Substitutions in a nanobody modelled against an MmcQ/YjbR family protein

The target was an MmcQ/YjbR family DNA-binding protein, and the sequence studied may represent only one domain of it. The binder was a nanobody, a single antibody domain that contacts its target mainly through three loops, CDR1, CDR2 and CDR3. Both chains were numbered sequentially from their first residue, not by an antibody scheme.

Target sequence: MAVIEDVRALGTQLERSYPVYVHGRLKFRVGQIVYVAFSLDESVMGFAFPKEERAALVGGDPRKFQMPSATDLRFNWVHADLASLEPAEARELVVDAWRMVVPQKLARAYDLAHPDGPG

Starting nanobody sequence: QVQLVESGGGLVQAGDSLRLSCAASGRTGYSYSIGWFRQALGKEREFVAVISVTYGITYYTDSVKGRFTISRDNAKNTVYLQMNSLKPEDTAVYYCARKRRLVLRGSPPWDEYDYWGQGTQVTVSS

The predicted pose of the binder on its target:
């Protein structure tokens, strides 16, 4: 079972990433792009994910993953039930979302420095 | 480290089927993908199919779509490539490779695959 504390450090430590709170909800940003966001009760993690692959992700495990709200369907975004994730799984999702919002060169540098992933 | 071992290649007739296996061992992580690639004699290695092992998302190159099916057995840490209706142009050495990314986007870049198997020969005679 993952909790927000399993991924909080990544929001600070990933290159160009910083945490912010918006109306009490934690978000991770690169520049002005939000790539991870949590619900107010911290039970749901929203994360950047290609909208072209999203239906397959949700369809494969609809208890773990859900479509975003109607207003967010146009964005590369998907939801996960945080408690249904393993901590290492949650970290992998956060890093993969971060890779979508940074230059490819930076994502490659991270991969070289972390051959076994974020932990 | 991760080790990938292909098996299931052989000599078959056009129209036959084969199933290739890619057995993964070592520290595989939670979010990774296995791709199948092939290289015919005198040609560059080309993408065939990929599966997100954790989540089951798949892509295929156009020439195999409808004939090949990629699947997984997570209990055995094994990915399969079922090849039906084989043609002589499918003749190649088939490799599996691991991608440390969840996002696949069709035909992913080669430099994202960090572990490769040694290959298994598939020969389809007319």
């Amino acid at each position: 079972m993952a909790v927000i504390e399993d991924v909080r450090a990544l929001g600070t430590q990933l290159e160009r990433s910083y945490p912010v709170y918006v109306h009490g909800r934690l978000k991770f940003r690169v520049g002005q792009i939000v790539y991870v966001a949590f619900s107010l009760d911290e039970s749901v993690m929203g994360f950047a994910f290609p909208k072209e692959e999203r239906a397959a992700l949700v369809g494969g495990d609809p208890r773990k993953f859900q479509m975003p709200s109607a207003t967010d369907l146009r964005f590369n975004w998907v939801h996960a039930d945080l408690a249904s994730l393993e901590p290492a799984e949650a970290r992998e999702l956060v890093v993969d979302a971060w890779r979508m919002v940074v230059p490819q060169k930076l994502a490659r540098a991270y991969d070289l420095a972390h051959p076994d992933g974020p932990g | 480290q991760v080790q990938l071992v292909e098996s299931g290649g052989g000599l078959v007739q056009a129209g036959d089927s084969l199933r290739l296996s890619c057995a993964a061992s070592g520290r595989t992580g939670y979010s990774y993908s296995i791709g199948w690639f092939r290289q015919a004699l005198g040609k560059e290695r080309e993408f065939v199919a990929v599966i997100s092992v954790t989540y089951g998302i798949t892509y295929y190159t156009d020439s195999v779509k409808g004939r090949f099916t990629i699947s997984r057995d997570n209990a055995k840490n094994t990915v399969y490539l079922q090849m039906n209706s084989l043609k002589p142009e499918d003749t190649a050495v088939y490799y599996c490779a691991r991608k440390r990314r969840l996002v696949l986007r069709g035909s992913p870049p080669w430099d994202e695959y960090d572990y490769w198997g040694q290959g298994t020969q598939v020969t389809v005679s007319s």

The modelled site on the target combined helical surfaces with neighbouring loops. It was rich in acid, with Glu53, Glu89, Glu92, Asp96, Asp111 and Asp116, but it also held a nonpolar surface formed by Phe49, Pro50, Ala56, Leu57, Phe65, Leu93 and Met100. Arg99 and Arg108 supplied positive charge. In the starting model, Tyr55 and Ile57 of CDR2 and Val103 of CDR3 met the nonpolar surface, while Arg27 of CDR1 and Arg101 of CDR3 paired with Asp116 and Asp111. The structures and the outcomes alike were computed: nothing was tested at the bench, and each effect was called from the interface score of a structure prediction model. Each mutant was compared with the best design so far and replaced it only if it was predicted to be better.

1. The first mutant combined T54R + R100N + V103I + D114Y. In the starting nanobody, Thr54 (CDR2) and Asp114 (CDR3) had no steady contact with the target. Arg100 (CDR3) lay against Asp116 and hydrogen-bonded to the backbone of Pro115 and Asp116, and Val103 sat on Phe49, Pro50 and Met100. The mutant was predicted to bind more tightly than the start and became the best design so far. Tyr114 now reached Arg108, Asp111 and Leu112 of the target, Ile103 kept its nonpolar neighbours, and Asn100 hydrogen-bonded to the backbone of Pro115. The new aromatic contact at position 114 may have helped, but the four effects were not separated.

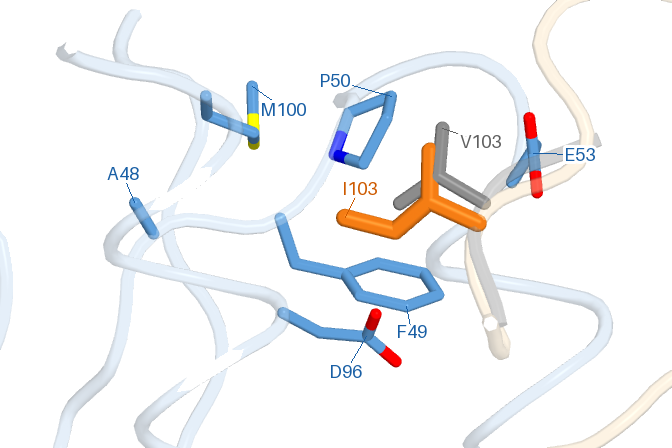
Close-up of V103I, with the old side chain in gray, the new one in orange and target residues Phe49, Pro50, Asp96 and Met100 among those in blue. Each close-up shows one of several predicted models, with close polar atoms joined by dashes; the text counts only contacts that most of the models share.

2. The next mutant carried Y30S + N100E + I103V + Y114D, the last two restoring starting residues. Tyr30, in CDR1, had rested on Glu86, Ala88, Glu89 and Glu92 of the target, and its backbone had bonded to Glu92. Asn100, Ile103 and Tyr114 had held the contacts described above. The mutant scored far below the best design so far, which was retained. The model gave no trustworthy placement for the altered residues, so their new contacts could not be read. A glutamate at position 100, close to acidic Asp116, may have been unfavourable.

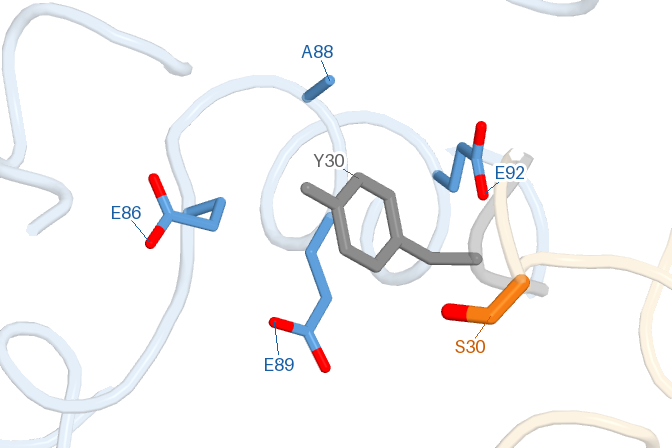
Close-up of Y30S, laid onto the earlier design's pose, with target residues Glu86, Ala88, Glu89 and Glu92.

3. In N100R + I103P + L104F + Y114D, positions 100 and 114 returned to their starting residues. Leu104, in CDR3, had contributed a backbone hydrogen bond to Glu53 of the target, while Ile103 had covered Phe49, Pro50 and Met100. The predicted effect was strongly negative, and the best design so far was unchanged. Again the model was too uncertain to show what the new residues touched. Proline is rigid and may have disturbed the loop at position 103, although the larger Phe104 could equally have contributed.

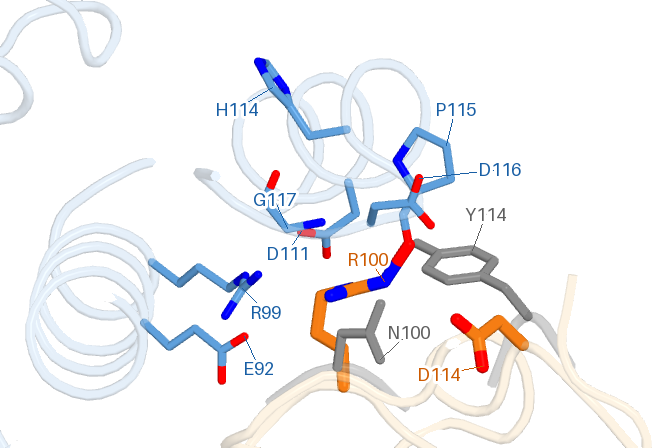
Close-up of N100R and Y114D, with target residues Arg99, Asp111, His114, Pro115 and Asp116 among those drawn.

4. Another CDR3 mutant joined N100H + L102F + R105P + Y114D. Leu102 had packed against Phe49 of the target and bonded through its backbone to Asp96, while the backbone of Arg105 had bonded to Glu53. Asn100 and Tyr114 had faced the far end of the site, around Pro115 and Arg108. Predicted affinity decreased greatly, and the mutant was not carried forward. No dependable arrangement of the new side chains emerged. The rigid proline at position 105 may have disfavoured the loop shape that allowed the bond to Glu53, but the other three substitutions could not be excluded.

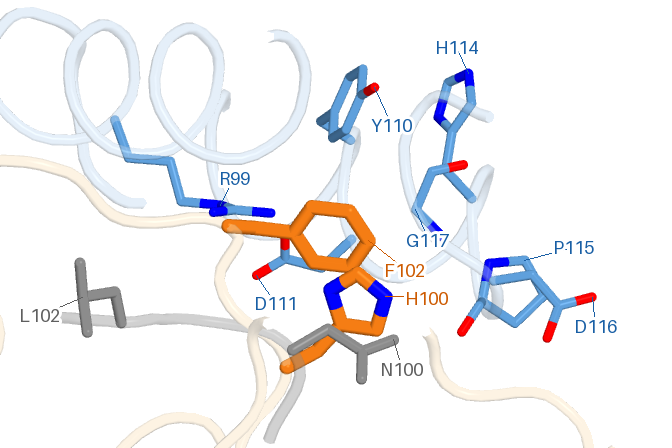
Close-up of L102F and N100H, laid onto the earlier design's pose, with target residues Arg99, Asp111, His114, Pro115 and Asp116 among those drawn.

5. The mutant Y55A + R101Y + L102W + Y115K spanned CDR2 and CDR3. Tyr55 had covered Leu57 and Phe65 of the target and hydrogen-bonded to Glu89. Arg101 had lain along Arg99 and paired with Asp111, Leu102 had touched Phe49, and Tyr115 had only grazed Pro115. This combination was predicted to bind much more weakly, leaving the best design so far in place. Trp102 gained contacts with Leu57 and Asp96, and Arg54 formed a salt bridge with Glu89. However, Ala55 retained only Leu57, Tyr101 lost the pairing with Asp111, and Lys115 touched nothing steadily. The loss of aromatic surface and of charge pairing may have outweighed the gains.

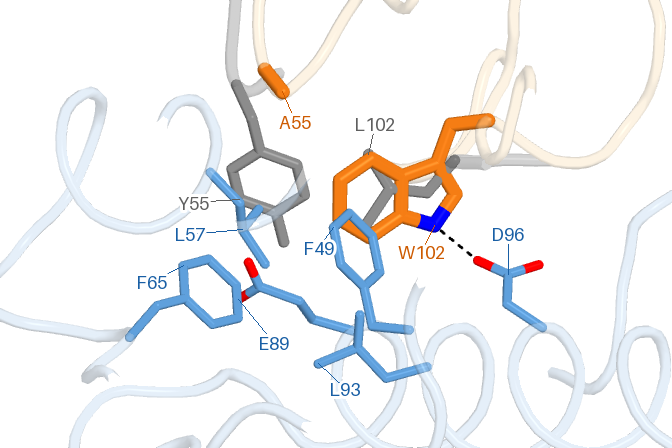
Close-up of L102W and Y55A, with target residues Phe49, Leu57, Phe65, Glu89, Leu93 and Asp96.

6. L102G was tested alone. Leu102 had offered a nonpolar side chain to Phe49 of the target and a backbone hydrogen bond to Asp96. The substitution was predicted to weaken binding by a large margin, and Leu102 was kept. Gly102 made only a marginal contact with Asp96, and nearby Ile57 lost Ala56, although Tyr59 gained a hydrogen bond to Glu53. The likely reason was the loss of nonpolar surface, since glycine has no side chain with which to replace it.

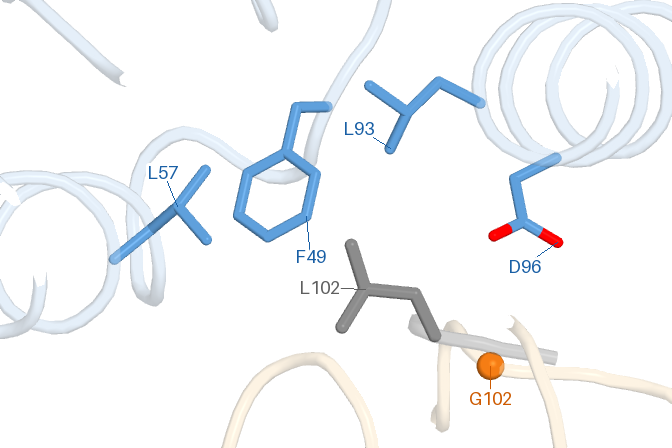
Close-up of L102G, with target residues Phe49, Leu57, Leu93 and Asp96.

7. L102G appeared again, this time in Y30G + S31G + S52N + L102G. Tyr30 had rested on the acidic helix surface around Glu89 and Glu92 of the target, the backbone of Ser31 had bonded to Glu92, and Ser52 (CDR2) had made no steady contact. The mutant scored above the best design so far and replaced it. Gly31 and Gly102 kept backbone hydrogen bonds to Glu92 and Asp96. Arg54 now packed against Glu89 and formed a salt bridge with Glu92, and Tyr55 also touched Glu89. Removing the bulky Tyr30 may have given Arg54 room to reach the acids. The effect of Gly102 evidently depended on its surroundings, although which partner mattered was not resolved.

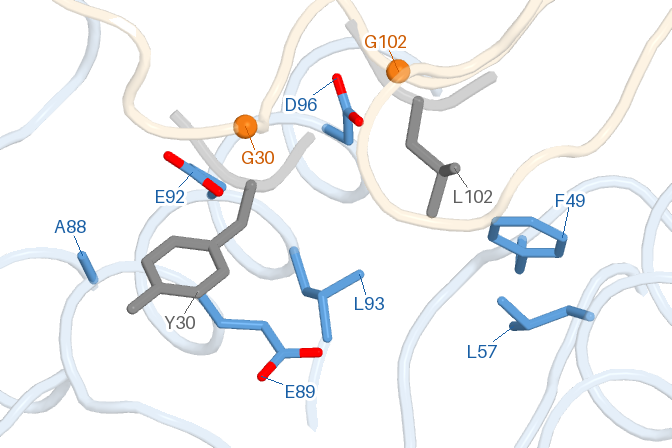
Close-up of Y30G and L102G, with target residues Phe49, Leu57, Glu89, Glu92, Leu93 and Asp96 among those drawn.

8. Y115L was a single substitution near the end of CDR3, where Tyr115 had made only a slight contact with Pro115 of the target. Despite that modest role, the predicted effect was severely negative, and Tyr115 was retained. Leu115 had no steady contact, and neighbouring Tyr114 lost Asp111 and Leu112. Tyr115 may therefore have mattered chiefly by supporting its neighbour, but the contacts only partly accounted for so large a loss.

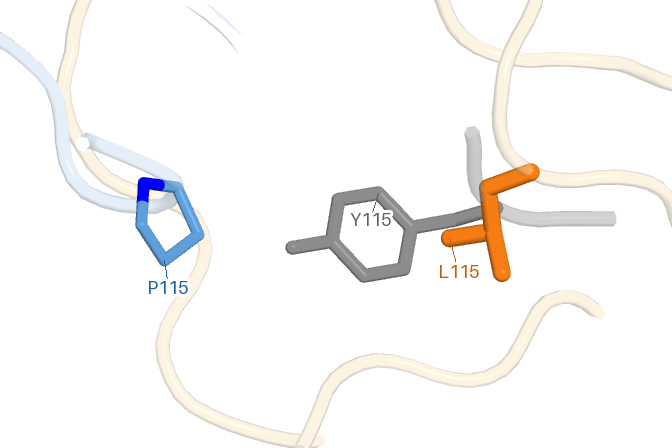
Close-up of Y115L, with target residue Pro115.

9. The mutant G31K + Y55F + G102Y + R105H altered all three loops. Gly31 and Gly102 had bonded through their backbones to Glu92 and Asp96 of the target, and the backbone of Arg105 to Glu53. Tyr55 had covered Leu57, Phe65, Glu89 and Leu93, with a hydrogen bond to Glu89. Binding was predicted to be far weaker, so the best design so far stood. The model did not resolve the new contacts with any certainty. Phenylalanine lacks the hydroxyl of tyrosine and could not have kept a side-chain hydrogen bond to Glu89, but this was only one of four changes.

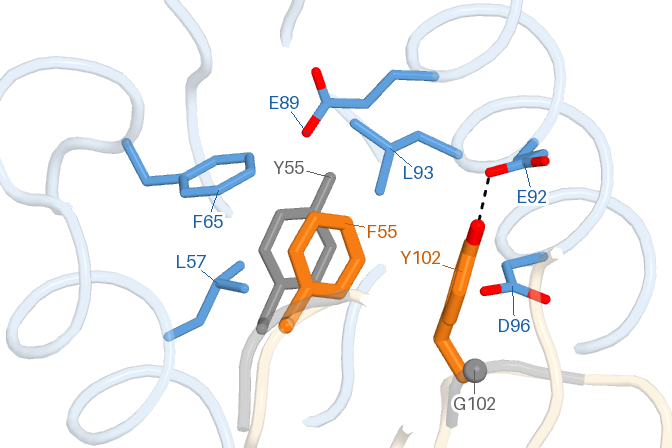
Close-up of Y55F and G102Y, with target residues Leu57, Phe65, Glu89, Glu92, Leu93 and Asp96.

10. I103R was examined by itself. Ile103, in CDR3, had filled a largely nonpolar area of the target made by Phe49, Pro50 and Met100, and had also touched Asp96. Predicted affinity fell sharply, and isoleucine was kept. The whole binder shifted in the model, Arg103 retained only Pro50, and Gly102 lost its backbone bond to Asp96. A charged side chain probably suited this nonpolar surface poorly, even with an acid nearby.

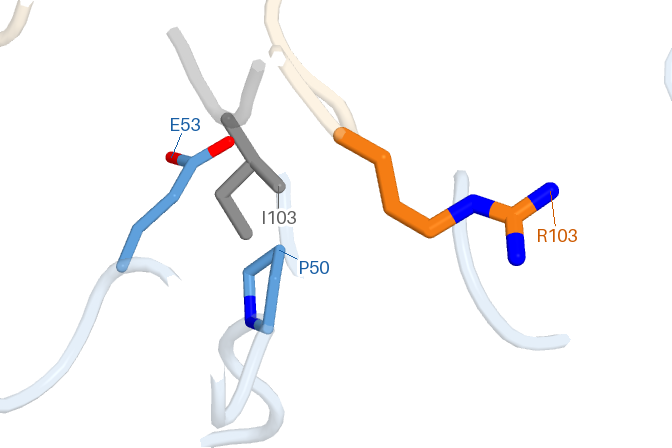
Close-up of I103R, with the old binder laid onto the new pose and target residues Pro50 and Glu53.

11. R27K + Y55F + R101K + I103V consisted of four conservative substitutions. Arg27 had paired with Asp116 of the target, Arg101 had lain against Arg99, and Tyr55 and Ile103 had covered the nonpolar surface. The mutant nevertheless scored far below the best design so far and was set aside. Its interface was not modelled reliably enough to assign new contacts. Both lysines preserved positive charge, so loss of charge could not explain the result; the missing tyrosine hydroxyl and the smaller valine remained possible causes.

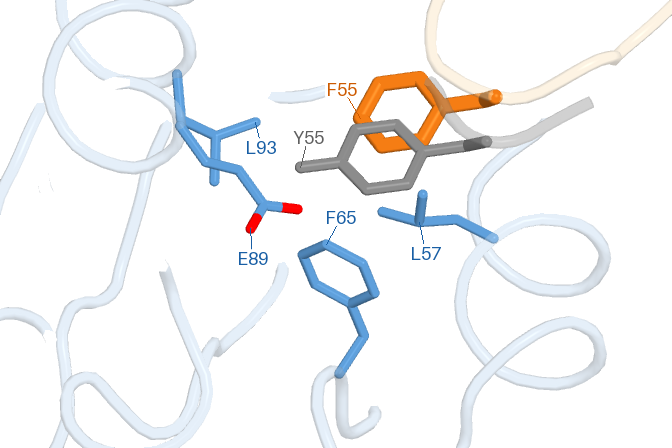
Close-up of Y55F, with target residues Leu57, Phe65, Glu89 and Leu93.

12. K99L changed one CDR3 residue that had made no steady contact with the target. The substitution was predicted to strengthen binding, and Leu99 was carried forward. Leu99 did not touch the target either, but the backbones of Gly30 and Ile103 gained hydrogen bonds to Glu92 and Asp96. Any benefit was therefore probably indirect, and the contacts did not show how it arose.

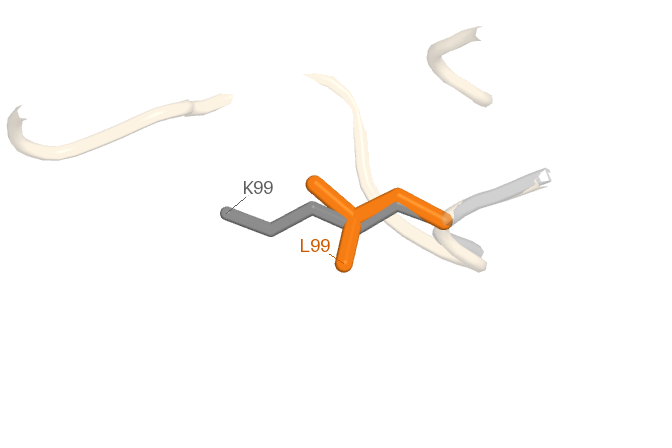
Close-up of K99L, where no target residue is close enough to be drawn.

13. G30T + G31V + I57A + I103V changed both glycines of CDR1 and two nonpolar residues. Gly30 and Gly31 had each bonded to Glu92 of the target through the backbone. Ile57, in CDR2, had packed against Glu53, Ala56 and Leu57, and Ile103 had covered Phe49, Pro50 and Met100. The mutant was predicted to bind far more weakly, and all four residues were kept. Its local structure remained too uncertain to interpret. Ala57 and Val103 both offered less nonpolar surface, which may have contributed alongside the bulkier CDR1 side chains.

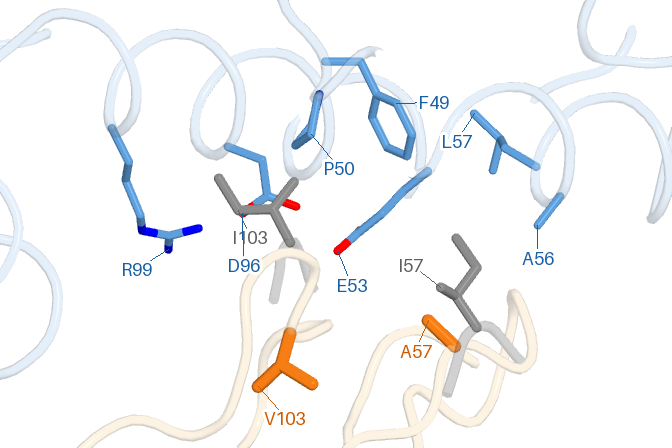
Close-up of I103V and I57A, with target residues Phe49, Pro50, Ala56, Leu57 and Asp96 among those drawn.

14. R98V was a single substitution at the start of CDR3, where the side chain of Arg98 had hydrogen-bonded to the backbone of Pro115 in the target. The score hardly moved, so the best design so far was left as it was. Val98 made no steady contact, but Arg27 formed a hydrogen bond to the backbone of Pro115, and Asn100 formed one to the backbone of His114. These new polar contacts may have compensated for the one that was lost.

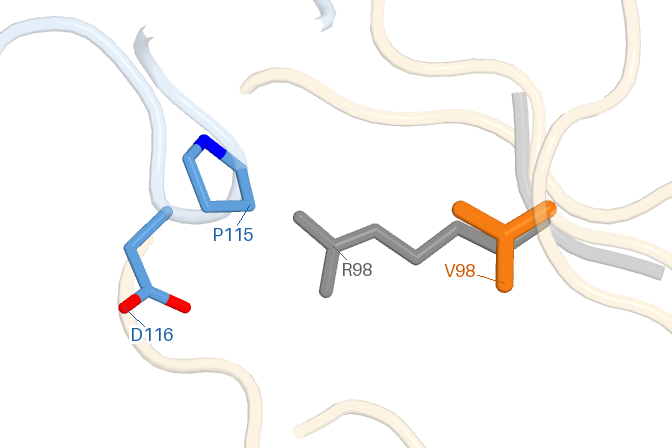
Close-up of R98V, with target residues Pro115 and Asp116.

15. The mutant Y59I + R101N + R105T + G106T altered CDR2 and CDR3. Tyr59 had packed on Glu53 of the target and Arg101 on Arg99. Arg105 had touched Pro50 and bonded through its backbone to Glu53, which Gly106 had brushed. The predicted effect was again a large loss, and none of the substitutions was kept. Asn101 still lay against Arg99, and Arg27 and Tyr114 gained polar contacts with Asp116 and Asp111. Thr105 and Thr106, however, had no steady contact, and the backbone bonds of Gly30 and Ile103 disappeared. The shorter, uncharged Thr105 may have been less suited to the acidic surroundings of Glu53.

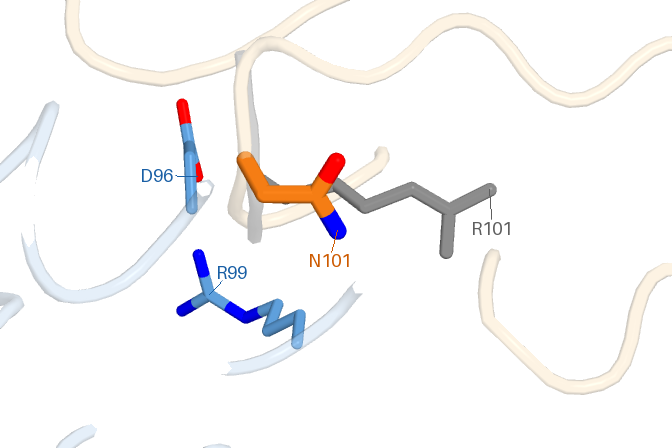
Close-up of R101N, with target residues Asp96 and Arg99.

16. G29M + D111L + Y114R + Y115K combined one CDR1 change with three in CDR3. Gly29 had lightly touched Glu92 and Asp116 of the target, and binder Asp111 had been close to Arg108. Tyr114 had packed on Arg108, Asp111 and Leu112, and Tyr115 had grazed Pro115. Predicted affinity dropped steeply, and the mutant was discarded. The new side chains had no well-defined positions. Replacing an acid with leucine and a tyrosine with arginine near the positively charged Arg108 was probably unfavourable.

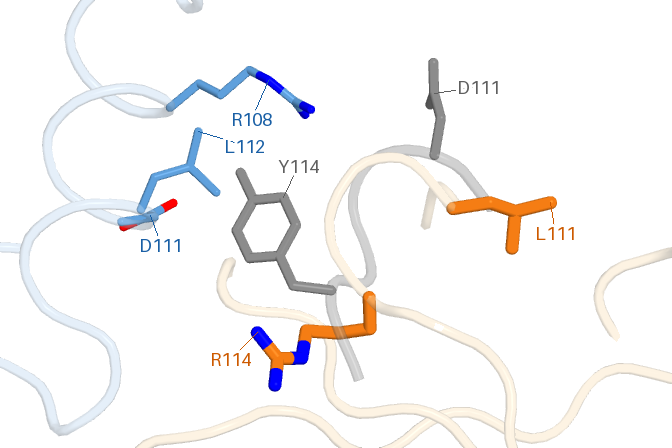
Close-up of Y114R and D111L, laid onto the earlier design's pose, with target residues Arg108, Asp111 and Leu112.

17. R54W + R105D + Y114N + Y115I replaced two arginines and two tyrosines. Arg54 had packed on Glu89 of the target and paired with Glu92, while Arg105 had touched Pro50 and bonded through its backbone to Glu53. Tyr114 and Tyr115 had held the contacts already described. The mutant scored far below the best design so far, which remained unchanged. Here too the model left the altered contacts undefined. Asp105 would have placed negative charge near Glu53, and Trp54 could not have maintained a salt bridge with Glu92; either may have contributed.

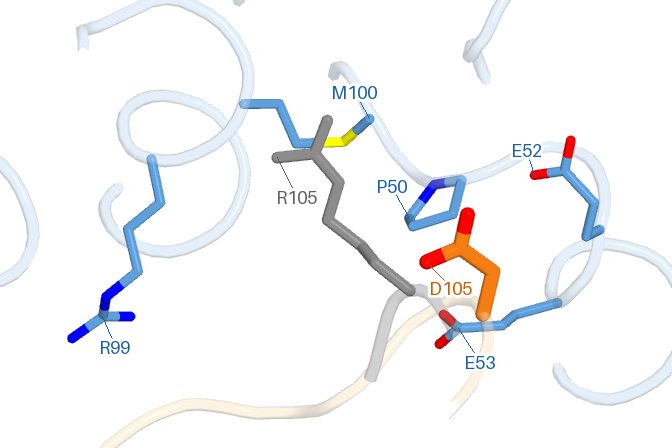
Close-up of R105D, laid onto the earlier design's pose, with target residues Pro50, Glu52, Glu53, Arg99 and Met100.

The best design overall was therefore the one reached with K99L. It combined Y30G + S31G + S52N + T54R + K99L + R100N + L102G + V103I + D114Y and was predicted to bind far more tightly than the starting nanobody.

Final nanobody sequence: QVQLVESGGGLVQAGDSLRLSCAASGRTGGGYSIGWFRQALGKEREFVAVINVRYGITYYTDSVKGRFTISRDNAKNTVYLQMNSLKPEDTAVYYCARLNRGILRGSPPWDEYYYWGQGTQVTVSS

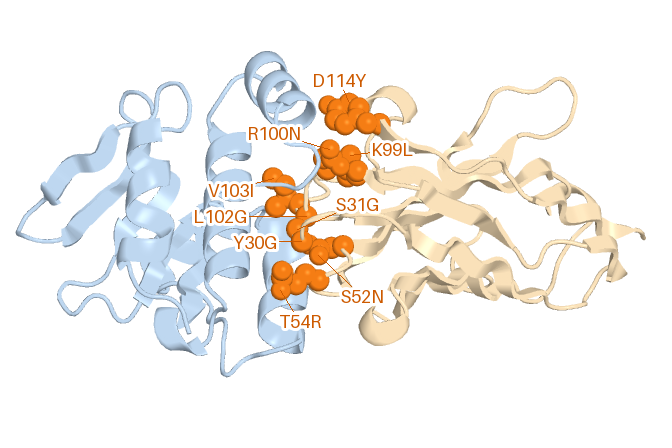
The whole final complex, with the target in pale blue, the binder in pale orange and the side chains that differ from the start shown as orange spheres.

Taken together, the predictions favored a binder that matched the target's nonpolar surface and its acids separately. At position 103, a nonpolar side chain was favored against Phe49, Pro50 and Met100: arginine alone was strongly unfavourable, while valine and proline failed only in combinations. Tyr55 and Ile57 covered the adjoining surface around Leu57, and Tyr55 also bonded to Glu89. Their replacements fared poorly, though never in isolation.

Near Glu89 and Glu92, the predictions favored Arg54 beside a slim CDR1 with glycine at positions 30 and 31. Larger residues there appeared in losing combinations, but their separate effects were unknown. Gly102 was favored only in context, because the same substitution was harmful by itself in the earlier design. In CDR3, the backbones of residues 102 to 105 bonded to Asp96 and Glu53, so proline and acidic residues in this stretch seemed best avoided, with the caution that they were tested only in groups.

Aromatic residues were favored at positions 114 and 115. Tyr114 met Arg108, Asp111 and Leu112, and replacing Tyr115 with leucine alone was costly despite its slight contact. Leu99 was favored over lysine without touching the target, whereas position 98 tolerated either arginine or valine. A contact list was thus a useful but incomplete guide to the predicted effect of a substitution, and whether any of these designs truly binds remains unknown.